Shaping a nanobody against the sulfur reduction protein DsrE

The target is the sulfur reduction protein DsrE, and the chain used here may represent one domain of it. Its binding site spans strands, loops and parts of two helices, mixing hydrophobic side chains with charged and polar ones.

Target sequence: MKLAIILNTNDPETAWNALRLAHRAVQEKDTVSVFLLGNGVELEQIQSDQFKVQDMLKQYIEASGEILACGTCLKSRGMTEGSQSCPASNLDTLYKLIKKSDKVLTF

Starting nanobody sequence: QLQLVESGGGLVQAGGSLRLSCTASGSTRRMGWFRQGPGKEREFVAYILVDFGATYYADSVKGRFTISRDNAKNTLYLQMNSLKSEDTAVYYCAAVEKGASPGDYVWGKGTRVTVSS

Predicted starting complex, target first:
């Protein structure tokens, strides 16, 4: 299955659950891409003792999960150099990603 | 080790077109093109997500360049139209292998494109 997951928030529990599902899907041999929009572009900066977002992100990346970040959203937050782990992208790429996916989930 | 072989570079007049090719020897999840102009740093041109087919372009080439891939031939293409002198550069194919970290590009040797005015 081709799965696209859109993360729109920096809420630790929401991001953690989105990443847990994304990682599970990669383990099932699905093709997965996580696309970061809005506050979701802050994913690598989320710190929470209760929800180990950074640990789950590391596991997802190590399992060859793809992750992309909205460049406009990064620029509006002064994050134009962003994460080395998350290549920049845009709305046009997201549209093509949605069109090619079997399932699209938003968090 | 993944190998990338570029071809298609050459001399072309401004306003002209050129098509670059890059053949990969193994499985990839993201492929793209970068370029390095005279006296400049290497800059991003375009990428494609291999399994999704979704594409992304640098602003400087959007609308003029088209990235595409032939899955059966494991070959990446860059169709370059409406070429400008600013497009003169060595163009490098780059790819991320399946299983590799997102920033771990494997690089081709490059193919030179010269746009004459």
């Amino acid at each position: 299955m081709k799965l696209a997951i859109i993360l729109n928030t920096n809420d630790p529990e929401t991001a953690w659950n989105a990443l847990r599902l994304a990682h599970r899907a990669v383990q099932e041999k699905d093709t997965v891409s996580v696309f970061l929009l809005g506050n979701g572009v802050e994913l690598e900066q989320i710190q929470s003792d209760q929800f180990k977002v950074q640990d789950m992100l590391k596991q997802y990346i190590e399992a060859s999960g793809e992750i992309l970040a909205c460049g406009t959203c990064l620029k509006s937050r002064g994050m134009t150099e962003g994460s080395q782990s998350c290549p920049a992208s845009n709305l046009d790429t997201l549209y093509k990603l949605i069109k090619k996916s079997d399932k699209v989930l938003t968090f | 080790q993944l190998q990338l072989v570029e071809s298609g570079g050459g001399l072309v007049q401004a306003g002209g077109s050129l098509r670059l090719s890059c053949t990969a020897s193994g499985s990839t999840r993201r492929m793209g093109w970068f370029r390095q102009g005279p006296g400049k740093e290497r800059e991003f041109v375009a990428y494609i997500l291999v399994d999704f087919g979704a594409t992304y372009y640098a602003d400087s080439v959007k609308g003029r360049f088209t990235i595409s891939r032939d899955n059966a031939k494991n070959t990446l293409y860059l169709q370059m139209n409406s070429l400008k002198s600013e497009d003169t550069a060595v163009y490098y194919c780059a790819a991320v292998e399946k299983g590799a970290s997102p920033g771990d590009y494997v690089w081709g040797k490059g193919t030179r494109v010269t746009v004459s005015s």

Residues are numbered sequentially along each chain, without an antibody scheme. All the structures and binding effects described here are computed, not measured. Each step makes one or more replacements in the best design so far, mostly in or beside the nanobody's three binding loops, CDR1, CDR2 and CDR3.

The first step makes P102L in CDR3, and the predicted verdict is an impaired binder. Pro102 rests against the target's Ile61 and Ser85, whereas the leucine variant cannot be placed on the target with confidence. Both residues are nonpolar, so shape or loop conformation may matter more here than hydrophobicity alone. Proline stays.

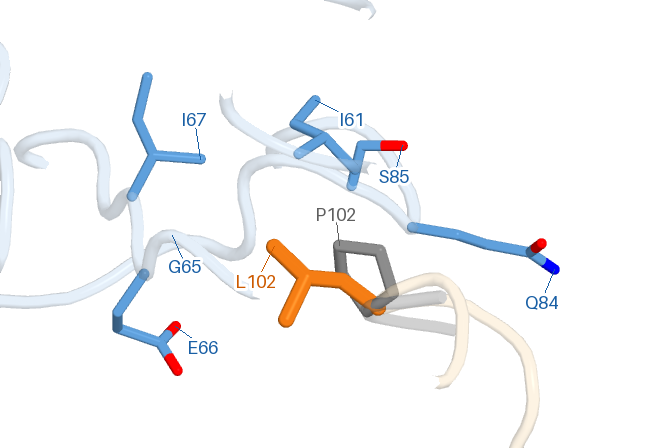
P102L near target Ile61, Gly65, Glu66 and Ser85, with the old side chain in gray, the new one in orange and target residues in blue. Here and below, any dashes link polar atoms that lie close in one sampled model; the description keeps to bonds found in a majority of the models.

If D104Y is engineered into CDR3, the target is expected to find the nanobody a largely unchanged partner. Neither the aspartate nor the tyrosine keeps a consistent contact with the target, which may explain why trading a charge for an aromatic ring matters so little. The replacement is set aside.

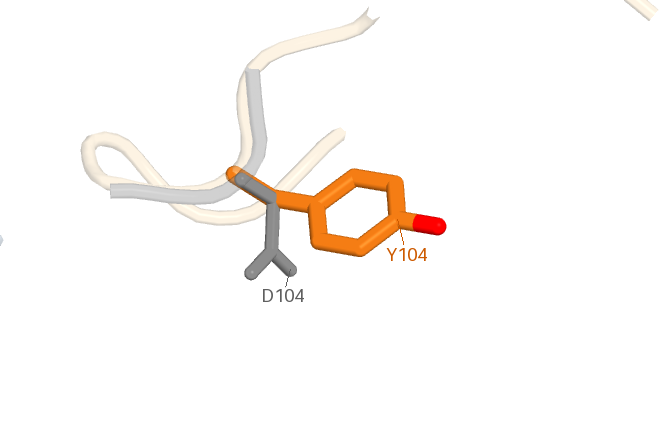
D104Y, with no target residue close enough to be drawn.

The next step pairs G53D in CDR2 with D104Y, and the computed result is improved binding. Gly53 has no stable contact, while Asp53 just reaches the target's Lys96 and Lys100. Tyr104 still makes no lasting contact. Elsewhere, binder Arg30 and Tyr105 gain packing against target Pro87 and Gln84, respectively, and binder Ala54 leaves target Leu97. Since D104Y alone changes little, attraction between Asp53 and the lysines is the likelier cause, although a joint effect is possible. Both replacements are carried forward.

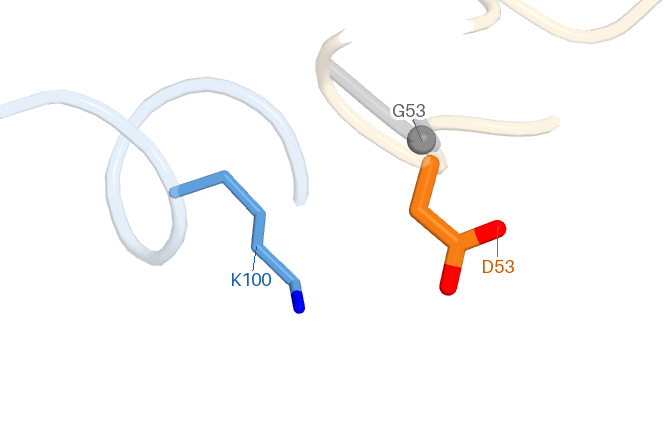
G53D beside target Lys100.

F52H, in CDR2, is predicted to weaken binding greatly. Phe52 lies against the target's Thr31, Ser33, Leu97 and Lys100, and with histidine no reliable complex emerges. The phenyl ring probably suits the nonpolar surface of the leucine and the lysine's hydrocarbon stem better than a smaller, more polar imidazole does. Phenylalanine is retained.

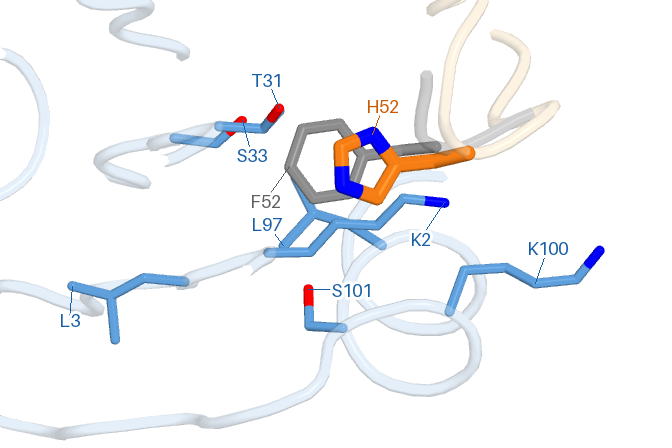
F52H among target Thr31, Ser33, Leu97 and Lys100.

For Y47M, at the start of CDR2, the modelled verdict is a severely impaired binder. Tyr47 touches the target's Pro87 and hydrogen bonds to its Ser89 and the backbone of its Ala88. The methionine variant has no convincing placement. Methionine offers neither a flat ring nor a hydroxyl, so it plausibly gives up packing and polar anchoring together. Tyrosine stays.

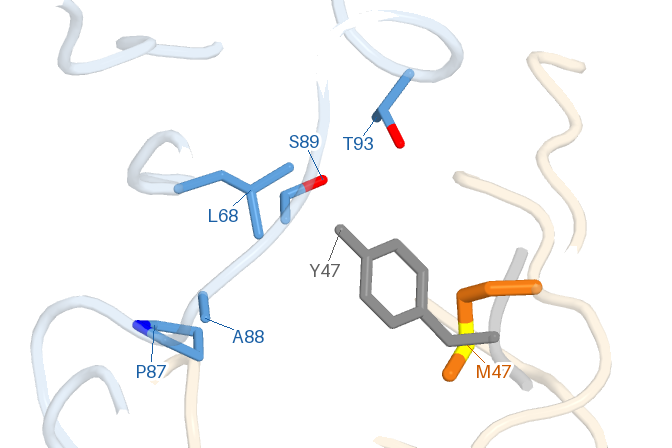
Y47M facing target Leu68, Pro87, Ala88 and Ser89.

With P102M, the target is predicted to find a tighter partner. At this stage Pro102 contacts only target Ile61. Met102 forms a hydrogen bond from main chain to main chain with that residue, packs against target Glu62, and bonds through its backbone to target Ser85. Binder Arg29 also gains a hydrogen bond to target Ser64 and packing against target Glu66.

Removing proline frees a backbone NH, but leucine does that too and fares poorly. Methionine's flexible, unbranched side chain may be what lets the loop settle. P102M joins the best design so far.

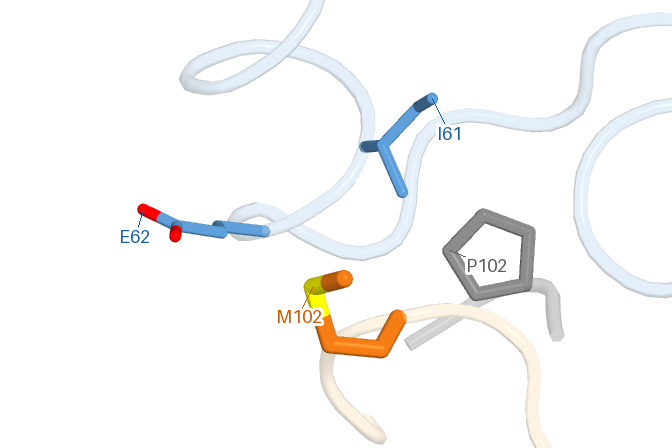
P102M near target Ile61 and Glu62, with the old binder laid onto the new pose.

Making R29L in CDR1, D51Y in CDR2 and S101P in CDR3 together gives improved predicted binding. Leu29 keeps arginine's packing against target Ser64 but gives up its hydrogen bonds there and its contacts with target Glu66, including a salt bridge. Tyr51, like the aspartate, bonds through its backbone to target Lys2 and touches target Thr31. Pro101 stays against target Glu62, without serine's hydrogen bond.

Binder Tyr47, Phe52 and Met102 gain packing against target Leu68, Val32 and Ser64, respectively, while binder Leu49 leaves Leu68 and Met102 leaves Glu62. Better packing or a stiffer CDR3 may outweigh the lost polar bonds, but this step cannot credit any single replacement. All three are carried forward.

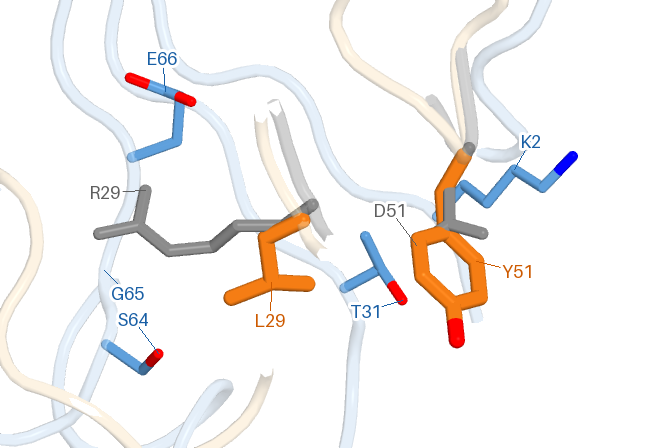
R29L and D51Y with target Lys2, Thr31, Ser64 and Glu66.

A54R in CDR2, combined with G99D and G103D in CDR3, is predicted to weaken binding sharply. Beforehand, Ala54 sits against target Lys96, the Gly99 backbone bonds to target Ser64, and Gly103 grazes target Gln84 and Ser85. Afterward, the nanobody's position is uncertain. Arginine may be repelled by the lysine, or the loop may need its glycines, but these effects cannot be separated. None of the three is kept.

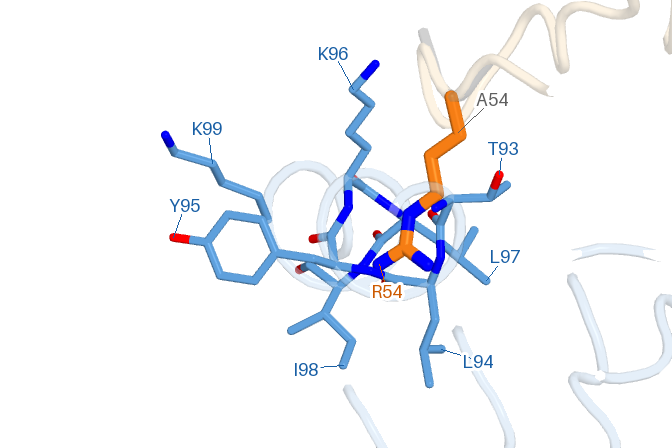
A54R near target Thr93, Lys96 and Leu97, with the variant laid onto the earlier design's pose.

The variant carrying L49I and Y56R, in and at the end of CDR2, is computed to be a much poorer binder. Leu49 meets target Glu66, and Tyr56 lies along target Ala88, Ser89 and Asn90. The variant yields no trustworthy complex. Branching nearer the backbone at 49 could spoil the fit, as could exchanging a ring for a flexible, charged chain at 56. Both replacements are dropped.

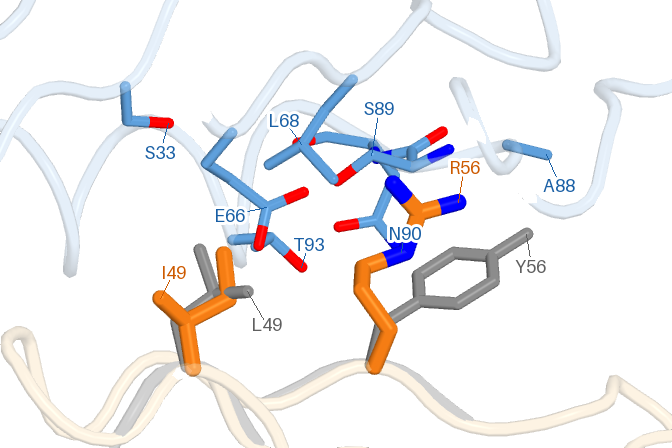
Y56R and L49I near target Glu66, Leu68, Ala88, Ser89 and Asn90, with the variant laid onto the earlier design's pose.

If P101Y is introduced, the target is expected to find a far looser partner. Tyrosine keeps proline's contact with target Glu62 and adds target Ile61, and binder Leu49 regains target Leu68. However, binder Met102 loses its backbone bond to target Ser85, and binder Phe52 leaves target Val32. The bulky ring may win its extra contact by displacing its neighbours. Proline remains.

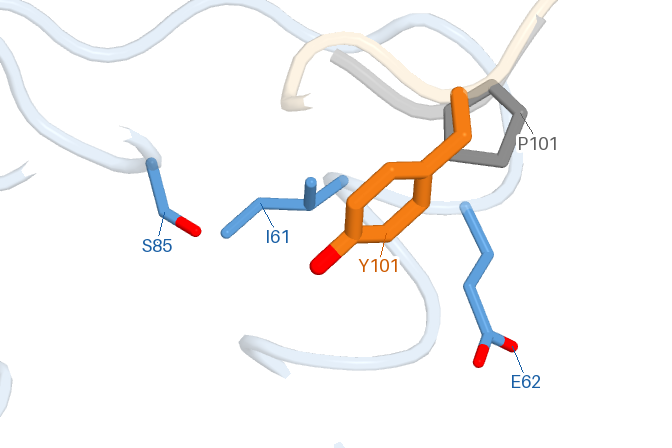
P101Y beside target Ile61, Glu62 and Ser85.

The computed result of G99I is poorer binding. The glycine backbone hydrogen bonds to target Ser64, whereas isoleucine only brushes that residue and the backbone of binder Lys98 bonds to it instead. This shift suggests that the loop rearranges to accommodate a branched side chain. Glycine is retained.

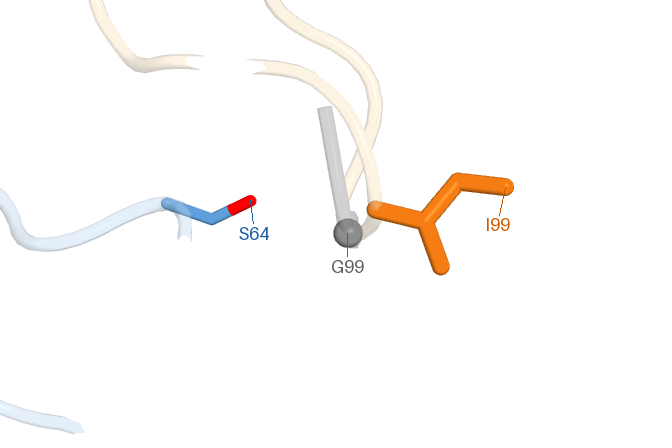
G99I next to target Ser64.

T55E, in CDR2, is predicted to leave binding about the same. The backbone bond to target Thr93 persists, and threonine's hydrogen bond to target Lys96 gives way to packing and a salt bridge. The charge pair may only repay the cost of taking glutamate out of water and restraining it. Threonine stays.

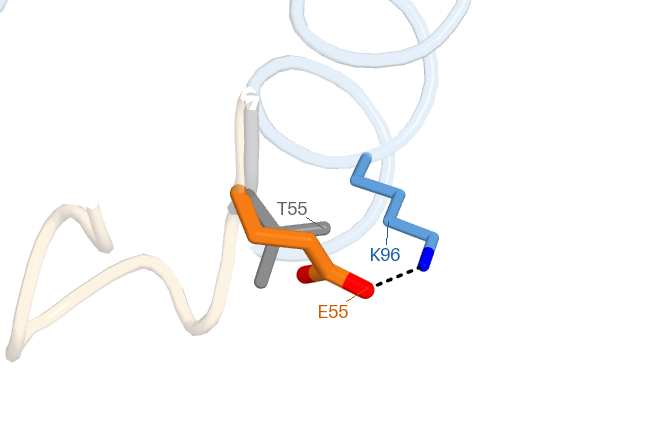
T55E beside target Lys96.

For M102L, the predicted verdict is a greatly impaired binder. Leucine preserves the main-chain bond with target Ile61 and packing against target Ile61, Gly65 and Glu66, and binder Leu49 picks up target Leu68. Lost are methionine's contact with target Ser64 and its backbone bond to target Ser85. Leucine now trails both proline and methionine here, which suggests that its forked side chain fits this surface badly. Methionine is kept.

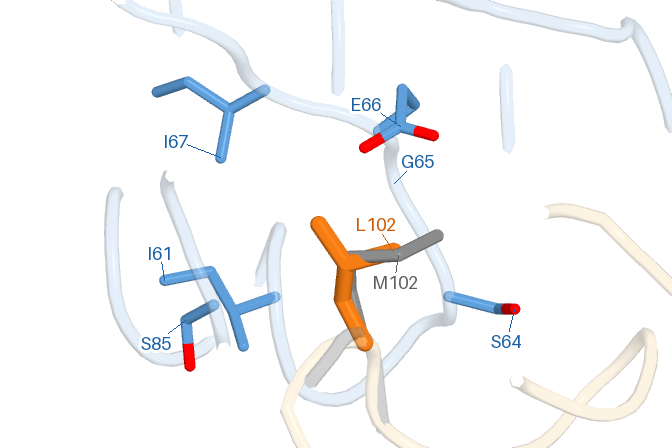
M102L among target Ile61, Ser64, Gly65, Glu66 and Ser85.

With Y47N and G103K, the nanobody is modelled as a much looser partner. Asn47 keeps none of tyrosine's contacts with target Leu68, Pro87, Ala88 and Ser89. Lys103 reaches target Ile61, while binder Met102 loses its packing there and its bond to target Ser85. Binder Arg30 also loses a bond to the backbone of target Gln84, though binder Leu49 gains target Leu68. Losing tyrosine could suffice, judging from Y47M, but the lysine may also disturb CDR3. Neither is adopted.

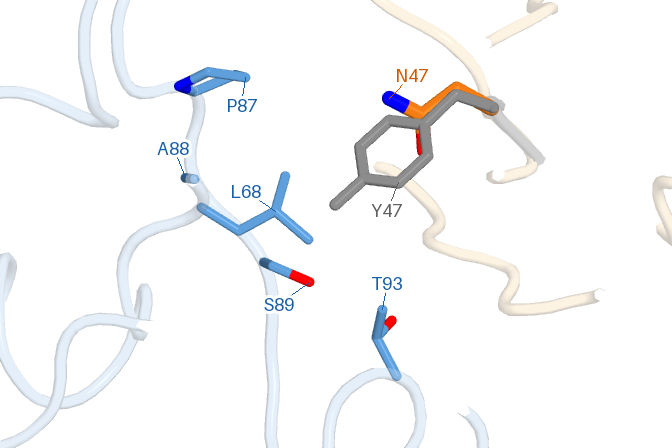
Y47N with target Leu68, Pro87, Ala88 and Ser89.

Y51D restores the starting residue and leaves predicted binding essentially unaffected. Either residue bonds through its backbone to target Lys2 and rests against target Thr31, although binder Phe52 now loses its contact with Lys2. The earlier gain from three replacements therefore probably owes more to R29L, S101P or both. Tyr51 stays, since reverting brings no clear advantage.

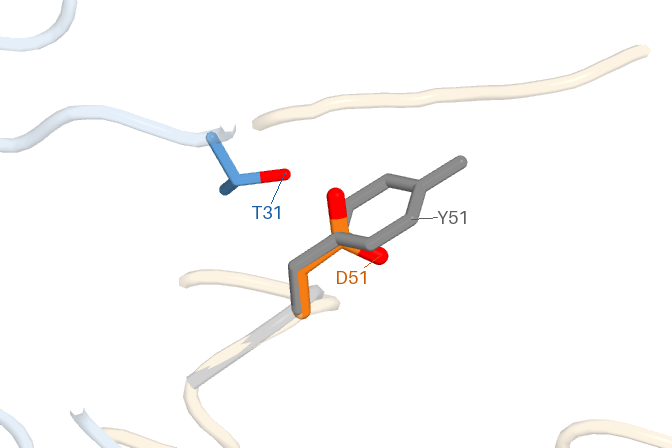
Y51D beside target Thr31.

Together, Y47F, L49N and G103K are predicted to weaken binding severely, and no dependable complex results. Phenylalanine lacks the hydroxyl with which Tyr47 can bond to target Ala88 and Ser89. Asparagine puts a polar group where Leu49 packs against target Glu66, and lysine adds bulk where Gly103 skims target Gln84 and Ser85. Any of these could contribute, and all are discarded.

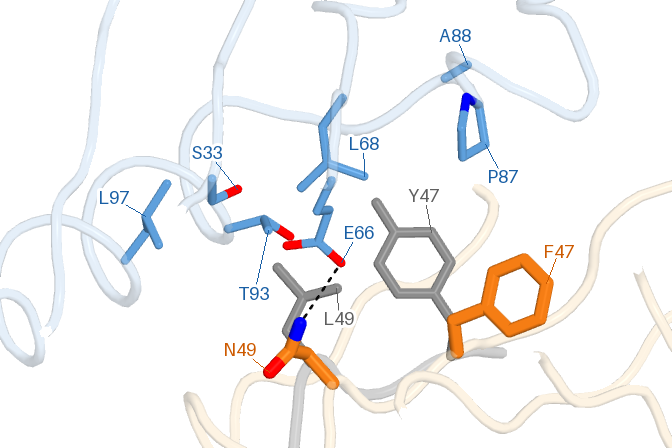
Y47F and L49N near target Glu66, Leu68, Pro87 and Ala88.

The best design overall carries R29L, D51Y, G53D, S101P, P102M and D104Y. It is predicted to bind far better than the starting nanobody, and its interface is modelled with confidence.

Final sequence: QLQLVESGGGLVQAGGSLRLSCTASGSTLRMGWFRQGPGKEREFVAYILVYFDATYYADSVKGRFTISRDNAKNTLYLQMNSLKSEDTAVYYCAAVEKGAPMGYYVWGKGTRVTVSS

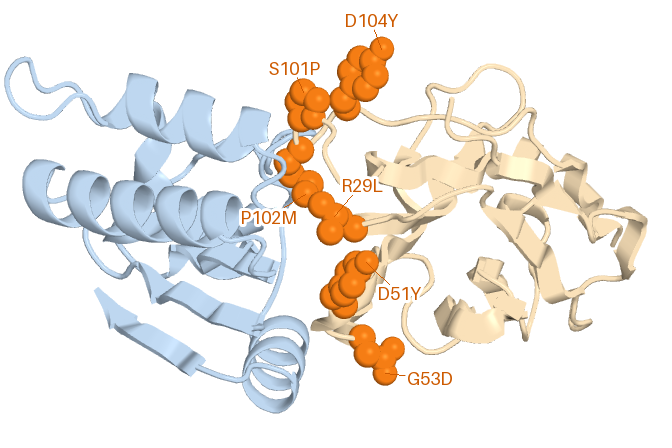
The whole final complex, with the target in pale blue, the binder in pale orange and side chains that differ from the start as orange spheres.

Against this target, the predictions favor aromatic anchors around CDR2. Binder Tyr47 supplies a ring for target Leu68 and Pro87 and hydrogen bonds for target Ala88 and Ser89, while binder Phe52 covers the patch around target Thr31 and Leu97. Binder Leu49 and Tyr56 seem worth preserving, though they are changed only in combinations, and the salt bridge from binder Arg30 to target Glu66 remains untested. An acidic residue at binder position 53, near target Lys96 and Lys100, appears helpful, whereas one at 55 adds little. Binder positions 51 and 104 accept either aspartate or tyrosine.

In CDR3, the predictions favor Met102 lying along target Ile61 and Ser64 to Glu66, with its backbone bonded to target Ile61 and Ser85, supported by binder Gly99 and Pro101. They argue against leucine at 102, tyrosine at 101, isoleucine at 99, histidine at 52 and the loss of tyrosine at 47. Throughout, an added contact seems to help only when the aromatic anchors and the backbone bonds of CDR3 stay in place.